The starting design was a 92-residue minibinder that sat with its second and third helices against a largely helical face of the HTH-type transcriptional repressor NicR, from an unclassified Marinobacterium. All structures and outcomes here are model predictions, so experiments might show something different.

Target sequence: MSYYEMPGHLIRRLSQQSNQVFQDEMKRIGADVTSVQFASMQAIELHGEMEQSQIAQSIHYDKATIGGVIDRLEKRGWVERKSNPKDRRAKLVTLTKEGRNALEEITPVVKALQDQVVANLSDDERELFIKLAQKVVS

Starting binder: GAEGIANRLIRIQMRKVRATSRALASKARNKRQLRRATDRMIIESFGPLFQAKREAKALGLTNDEIFVMSKRMVALMYASFAKQIAKAEGRL

Co-folded model of the target and the binder:
């Protein structure tokens, strides 16, 4: 089996293609949101206010670079930082009203894009692909 | 006023949404193609929504006024999708 047929390489290719579909379509419709930004907002909505490190951990993203992601969301007015009453050294990130509205609007687009991520698969192949991927990451 | 501006922006952009939704739904020849067309309707319609929001901001509407406008337009978008999907389902 060549390196290019190995699971690790294919997984890297799949991740790259998924991100490209997301970025291309979001840019084309003028959403100006990255997949990591969307995932961060989803995590905050699901779990409530969170520290930056908790967001990175929840979405499986690099803790060293999550600050830049949150900075861009804050500049856009979609999140805000506030002091943690339980730990004054930490900042809690919350969605603003505008951020919750943006998340609500963008979520259907992200769901609709999922077919494009695996567009070469039939419906039956897509179902099996998801099941196998879930088994692999469990 | 702000409501008049919002109504005009919605009307302009909803023409695009309705035309796109009708075109996509009419191409579907089976339920699988209709599901894919529905996903495409959703994706394509958020372009006009974001354009309306940008224009409203440029014309001086407040964030609250833009929020109200966007909720109204989203409701009209989904009504348009439902209408086109129902027509296509009756044909198939």
């Amino acid at each position: 089996m060549s390196y290019y047929e190995m699971p690790g390489h294919l997984i890297r290719r799949l991740s790259q293609q998924s991100n490209q579909v997301f970025q291309d379509e979001m840019k084309r419709i003028g959403a100006d949101v990255t997949s990591v930004q969307f995932a961060s907002m989803q995590a905050i909505e699901l779990h409530g206010e969170m520290e930056q490190s908790q967001i990175a951990q929840s979405i499986h993203y690099d803790k060293a670079t999550i600050g830049g992601v949150i900075d861009r969301l804050e500049k856009r007015g979609w999140v805000e930082r506030k002091s943690n009453p339980k730990d004054r050294r930490a900042k809690l990130v919350t969605l603003t009203k505008e951020g919750r509205n943006a998340l609500e609007e963008i979520t259907p687009v992200v769901k609709a894009l999922q077919d494009q991520v695996v567009a070469n698969l039939s419906d039956d192949e897509r179902e099996l692909f998801i099941k196998l991927a879930q088994k692999v990451v469990s | 006023g702000a409501e008049g501006i919002a109504n005009r922006l919605i009307r302009i952009q909803m023409r695009k949404v309705r035309a796109t939704s009708r075109a996509l739904a009419s191409k579907a020849r089976n339920k699988r193609q209709l599901r894919r067309a529905t996903d495409r309707m959703i994706i394509e319609s958020f372009g006009p929504l974001f354009q309306a929001k940008r224009e409203a901001k440029a014309l001086g509407l407040t964030n609250d006024e833009i929020f109200v406008m966007s909720k109204r337009m989203v409701a009209l978008m989904y009504a348009s999708f439902a209408k086109q999907i129902a027509k296509a389902e009756g044909r198939l």

On binder helix 2, Ile42, Ile43, Phe46 and Phe50 covered a nonpolar patch formed by target Ile29, Ala31, Pro108, Val109, Ala112 and Leu113. Around it, binder Arg40, Glu44 and Lys53 paired with target Glu25, Arg28 and Glu105, respectively. Helix 3 added salt bridges from binder Asp64 and Lys71 to target Lys97 and Glu104. Each mutant was made by editing the running best binder, initially this design.

## Mutant 1: positions 40, 44 and 53

With Arg40 to Ser, Glu44 to Asp and Lys53 to Tyr, predicted binding worsened sharply. The original residues had formed salt bridges with target Glu25, Arg28 and Glu105. The mutant could not be placed reliably, but removing two charges and shortening the third side chain plausibly disrupted that pairing.

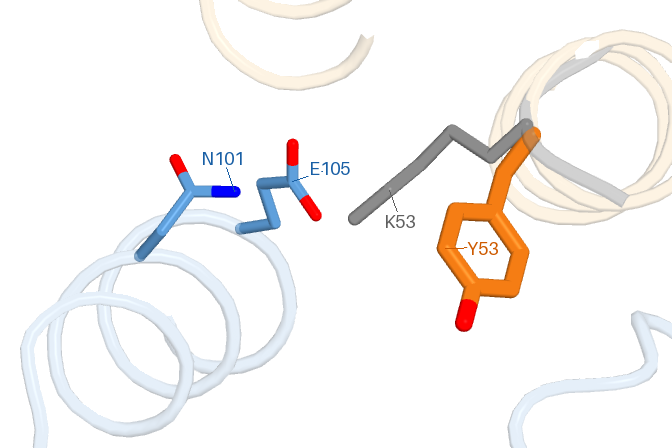
Lys53 to Tyr overlaid on the earlier pose, with the old side chain gray, the new one orange, and target Asn101 and Glu105 blue. In every panel, a dashed line is a polar contact in that particular model; the text counts only contacts that most of the models share.

## Mutant 2: positions 39, 43 and 70

The mutant carrying Asp39 to Arg, Ile43 to Ala and Ser70 to Asn was modelled as a much weaker binder. Arg39 gained a salt bridge to target Asp115, and Asn70 kept serine's hydrogen bond to target Glu105. However, Ala43 only grazed the surface where isoleucine had rested on target Ala112 and Leu113, and binder Asp64 lost its salt bridge. The losses probably outweighed the new charge pair.

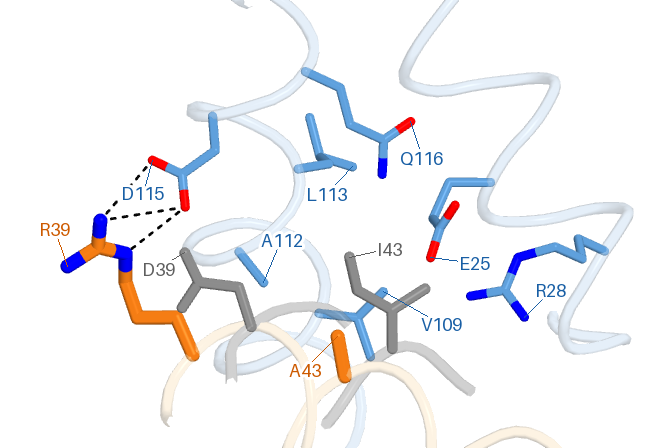
Ile43 to Ala and Asp39 to Arg, near target Ala112, Leu113 and Asp115.

## Mutant 3: positions 46 and 50

For predicted binding, Phe46 to Glu with Phe50 to Leu was very harmful. Phe46 had lain against target Glu105 and Val109, and Phe50 against target Ile29 and Ala31. No dependable pose emerged. A carboxylate beside target Glu105 should be repelled, though the smaller leucine may also have contributed.

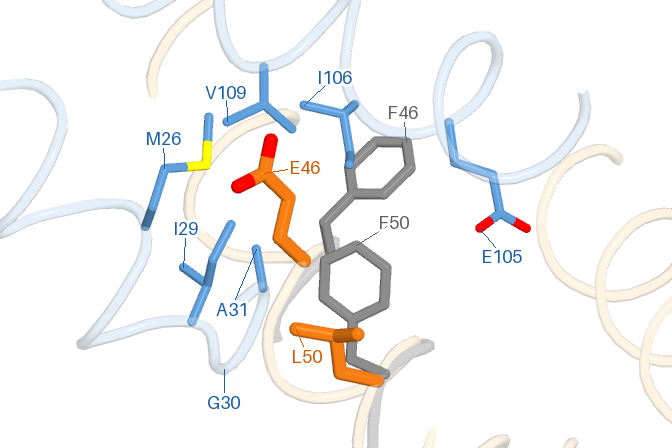
Phe46 to Glu and Phe50 to Leu overlaid on the earlier pose, near target Ile29, Ala31, Glu105 and Val109.

## Mutant 4: positions 36 and 46

Arg36 to Asn with Phe46 to Lys brought a decline in computed affinity. Position 36 had no stable contact either way. Lys46 kept the ring's partners, target Glu105 and Val109, and reached target Ile29, but binder Asp39 and Ile42 came off target Ala112. Lysine's flexible chain may have been an imperfect substitute for a ring.

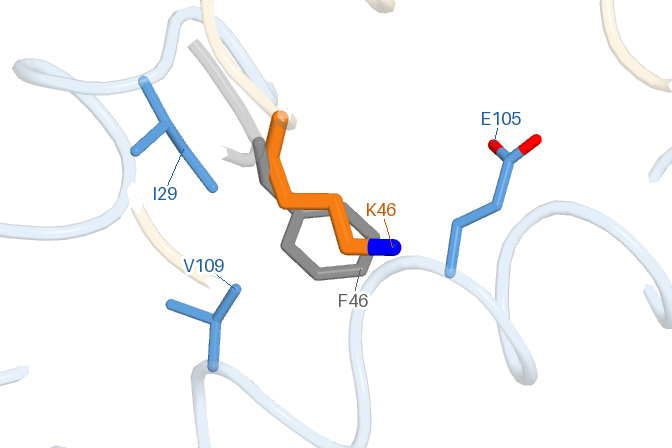
Phe46 to Lys, with target Ile29, Glu105 and Val109.

## Mutant 5: positions 32 and 36

After Arg32 to Val and Arg36 to Val, predicted binding held steady. Arg32 had only brushed target Leu121, while Arg36 and both valines made no lasting contact, so there was apparently little to lose. The starting design remained the running best.

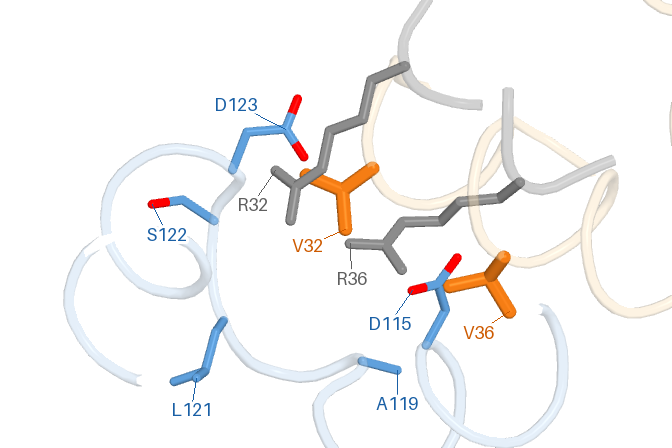
Arg32 to Val and Arg36 to Val, with target Asp115, Leu121 and Asp123.

## Mutant 6: positions 43 and 50

Combining Ile43 to His with Phe50 to Leu gave a far weaker predicted binder. Its placement was too uncertain to read contacts from. Histidine is a more polar partner than isoleucine for target Ala112 and Leu113, and leucine offers target Ile29 and Ala31 less surface than phenylalanine. Either could have mattered.

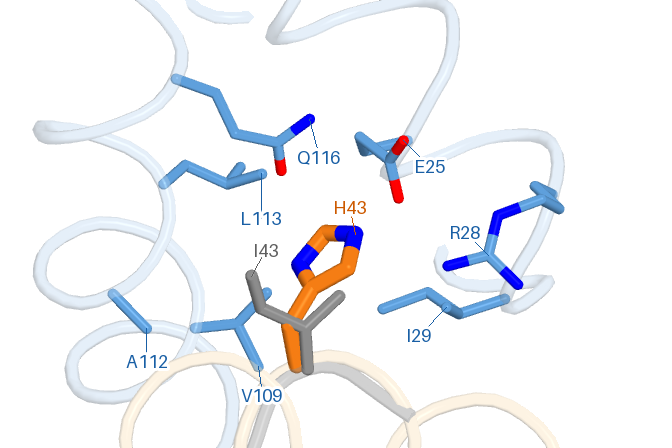
Ile43 to His overlaid on the earlier pose, near target Val109, Ala112 and Leu113.

## Mutant 7: positions 32, 39 and 82

Together, Arg32 to Ala, Asp39 to Asn and Ala82 to Glu were beneficial for modelled binding. Asp39 had touched target Ala112 while sitting close to the like charge of target Asp115. Neutral, similarly sized Asn39 kept the packing without the repulsion. That is the likeliest explanation, since neither Ala32 nor Glu82 held a target contact, but the edit was never tested alone. All three were carried forward.

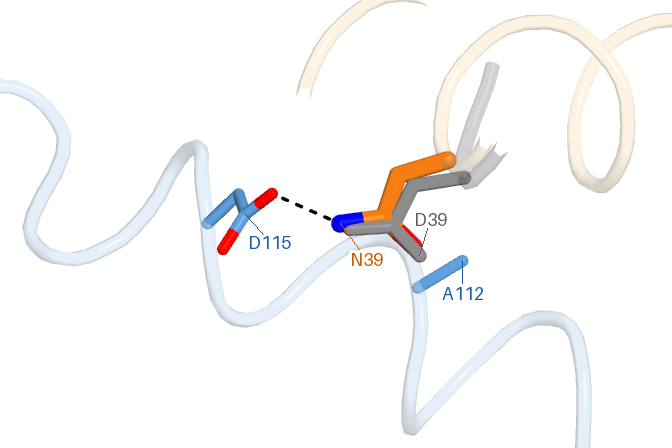
Asp39 to Asn, with target Ala112 and Asp115.

## Mutant 8: positions 35 and 43

With Arg35 to Tyr and Ile43 to Lys, expected affinity fell far below the running best. Tyr35 gave up arginine's salt bridge to target Asp123. Lys43 still touched target Ala112 and Leu113, but also engaged target Glu25 and Gln116, both of which binder Arg40 lost. The lysine seems to have put a charge on the nonpolar patch while displacing its neighbour.

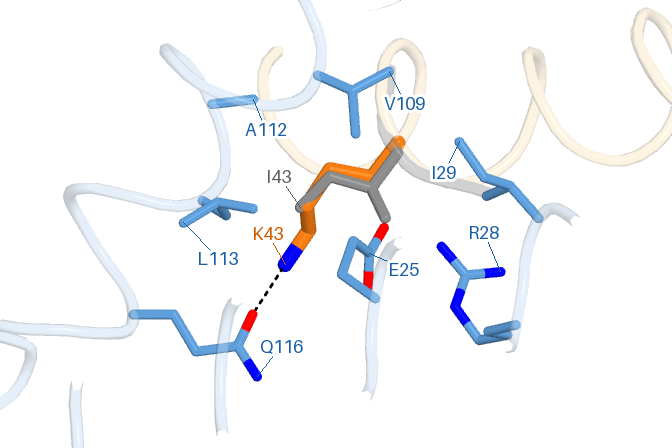
Ile43 to Lys, with target Glu25, Ala112, Leu113 and Gln116.

## Mutant 9: positions 43 and 50

Ile43 to Phe with Phe50 to Tyr left predicted binding about level. Phe43 left target Ala112 but reached target Glu25, Met26 and Ile29, and Tyr50 added target Gly30 and Ile106. Meanwhile, binder Arg40 lost its salt bridge and Ser70 its hydrogen bond. Broader packing may have been offset by those polar losses, and the edits were not kept.

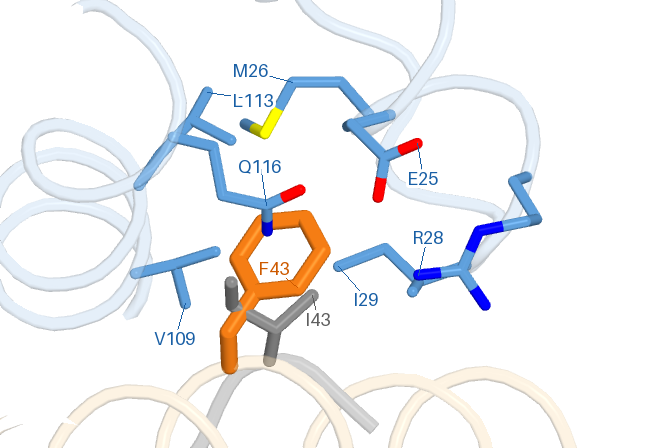
Ile43 to Phe, with target Glu25, Met26, Ile29, Val109 and Leu113.

## Mutant 10: positions 46 and 47

Built from the running best, the mutant with Phe46 to His and Gly47 to Ala was the stronger predicted binder. His46 kept a ring against target Val109 and added a hydrogen bond to the backbone of target Glu105, which phenylalanine's side chain cannot make. Ala47 settled onto target Ile29, which glycine had hardly reached, and alanine also generally stabilizes helices. Either or both could explain the gain, and both were carried forward.

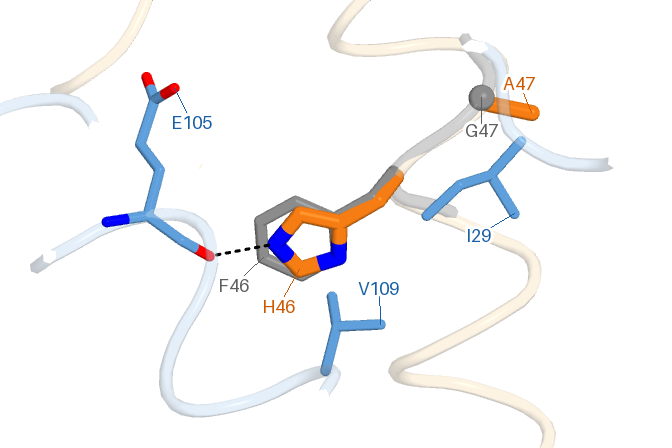
Phe46 to His and Gly47 to Ala, with target Ile29, Glu105 and Val109.

## Mutant 11: positions 66 and 71

Ile66 to Val with Lys71 to Arg was essentially inconsequential for computed binding. Position 66 had no regular target partner before or after, and Arg71 reproduced lysine's salt bridge to target Glu104, suggesting that either positive side chain served. Neither edit was retained.

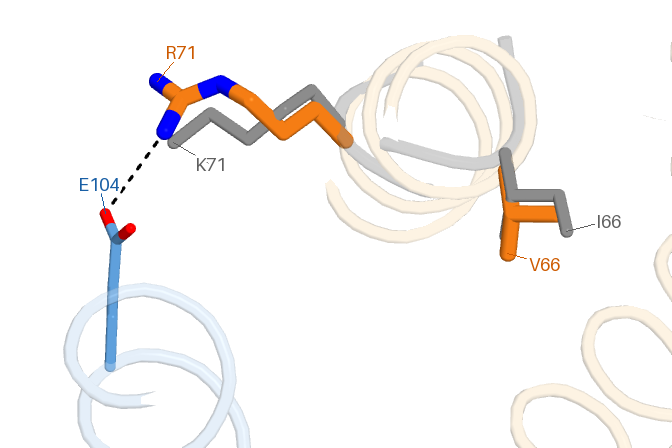
Lys71 to Arg and Ile66 to Val, with target Glu104.

## Mutant 12: positions 42, 43 and 49

Ile42 to Phe, Ile43 to Tyr and Leu49 to His produced a steep decline in predicted affinity. The isoleucines had covered target Pro108, Ala112 and Leu113, while Leu49 had skimmed target Glu105. Without a trustworthy pose, crowding by adjacent rings is only a guess. Phenylalanine had been tolerated at 43, so a ring there was not a sufficient explanation.

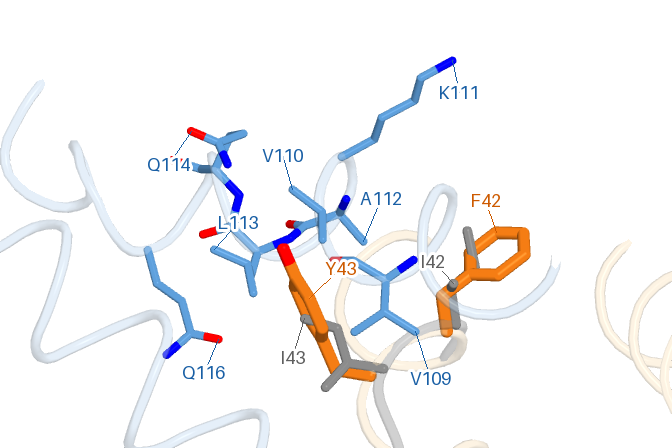
Ile42 to Phe and Ile43 to Tyr overlaid on the earlier pose, near target Val109, Ala112 and Leu113.

## Mutant 13: positions 42 and 70

With Ile42 to Met and Ser70 to Lys, modelled binding worsened. Met42 kept isoleucine's contacts with target Pro108 and Ala112, and Lys70 turned a marginal contact with target Glu105 into a salt bridge. These contacts do not explain the decline.

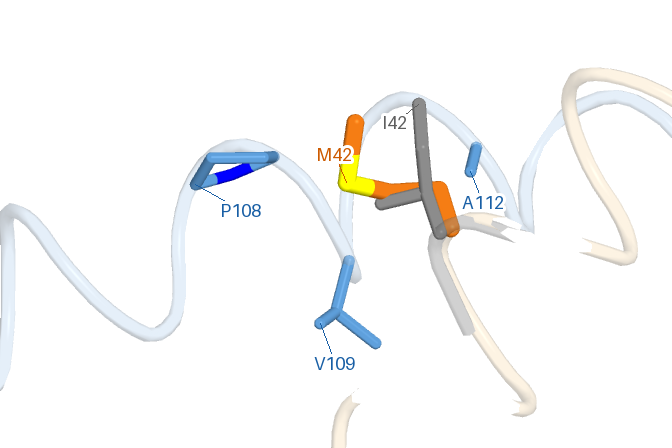
Ile42 to Met, with target Pro108, Val109 and Ala112.

## Mutant 14: positions 32, 40 and 70

The mutant with Ala32 to Tyr, Arg40 to Asn and Ser70 to Tyr was the weaker predicted binder. Short, neutral Asn40 lost arginine's salt bridge to target Glu25 and its hydrogen bond to target Gln116. Tyr32 scarcely reached target Asp123. Tyr70 leaned on target Glu105, while binder His46 lost its hydrogen bond there. The added packing probably could not repay the polar losses.

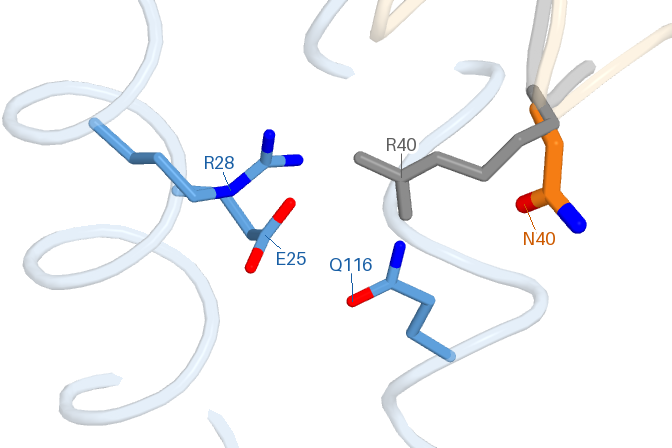
Arg40 to Asn, with target Glu25, Arg28 and Gln116.

## Mutant 15: positions 53 and 64

For expected binding, Lys53 to Arg with Asp64 to Asn was harmful. Arg53 preserved the salt bridge to target Glu105 but not lysine's packing against it, and Asn64 lost the pairing with target Lys97. Unlike Asp39, this aspartate had faced an opposite charge, so neutralizing it likely removed an attraction.

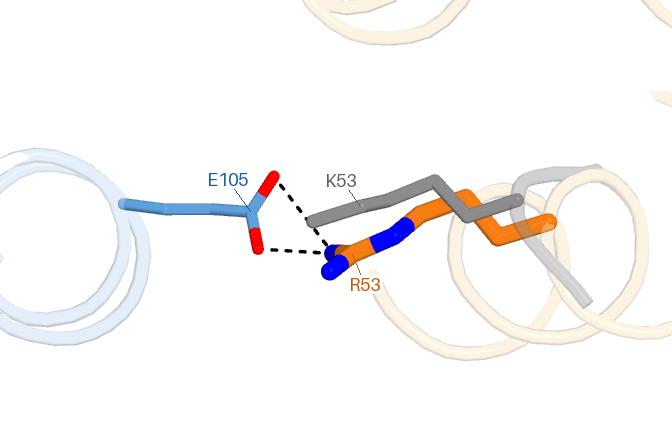
Lys53 to Arg, with target Glu105.

## Mutant 16: positions 46 and 78

His46 to Glu with Tyr78 to Phe sent computed affinity far below the running best. No reliable complex was obtained. Tyr78 had only a glancing contact with target Pro108, so suspicion falls on replacing histidine's hydrogen bond and packing with a negative charge beside target Glu105, much as in mutant 3.

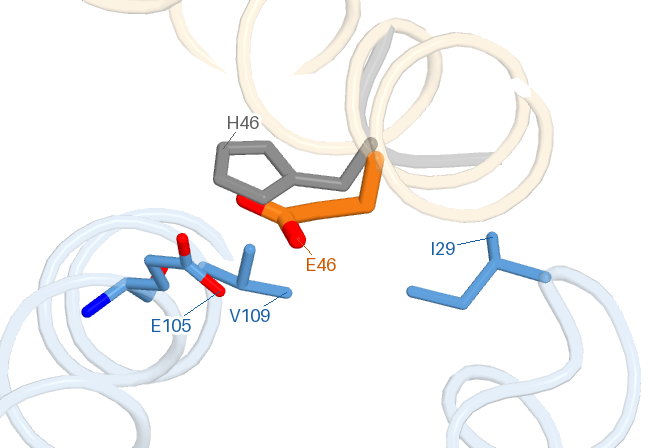
His46 to Glu overlaid on the earlier pose, near target Ile29, Glu105 and Val109.

## Mutant 17: positions 47, 49 and 67

After Ala47 to Lys, Leu49 to Val and Phe67 to Tyr, predicted binding stayed about the same. Lys47 still rested on target Ile29, and position 49 remained peripheral. Tyr67 stayed against target Asn101 and gained a hydrogen bond to target Glu104, perhaps balancing the one that binder His46 lost. The edits were not adopted.

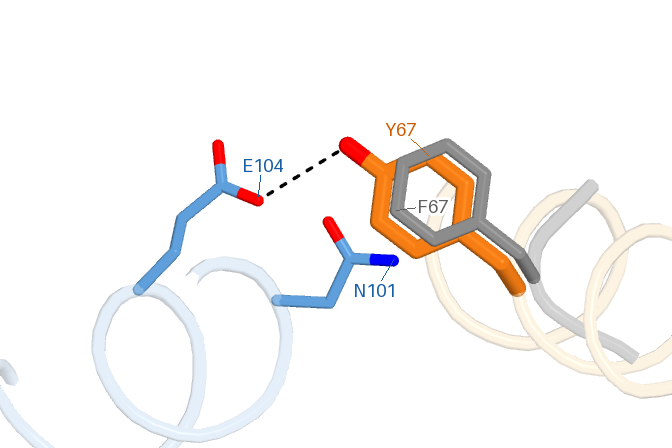
Phe67 to Tyr, with target Asn101 and Glu104.

## The overall result

The best design was mutant 10, predicted to bind far better than the start and with a confidently modelled interface. It carried Arg32 to Ala, Asp39 to Asn, Phe46 to His, Gly47 to Ala and Ala82 to Glu.

Final binder: GAEGIANRLIRIQMRKVRATSRALASKARNKAQLRRATNRMIIESHAPLFQAKREAKALGLTNDEIFVMSKRMVALMYASFEKQIAKAEGRL

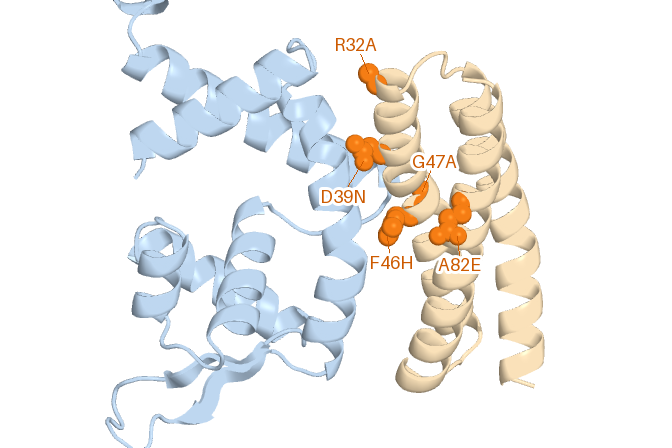
The final complex, with the target pale blue, the binder pale orange and side chains that differ from the start as orange spheres.

For this target, the predictions favored a largely nonpolar stripe on binder helix 2: isoleucines at 42 and 43 over target Pro108, Ala112 and Leu113, and an aromatic ring at 50 over target Ile29 and Ala31. Binder Phe43 with Tyr50 was also tolerated. In the middle of the stripe, they preferred a hydrogen-bonding histidine at 46 together with alanine at 47.

Around it, they favored complementary charges, with binder Arg35, Arg40, Lys53 and Lys71 or Arg71 facing the target's acidic residues, and binder Asp64 facing target Lys97. At 39 they favored neutral asparagine, which hydrogen-bonded to target Asp115 in the final model.

Because edits always came in groups, the cautions are inferences. The predictions argued against glutamate at binder position 46, tiny, polar or charged residues at 43, leucine at 50, and giving up the surrounding salt bridges.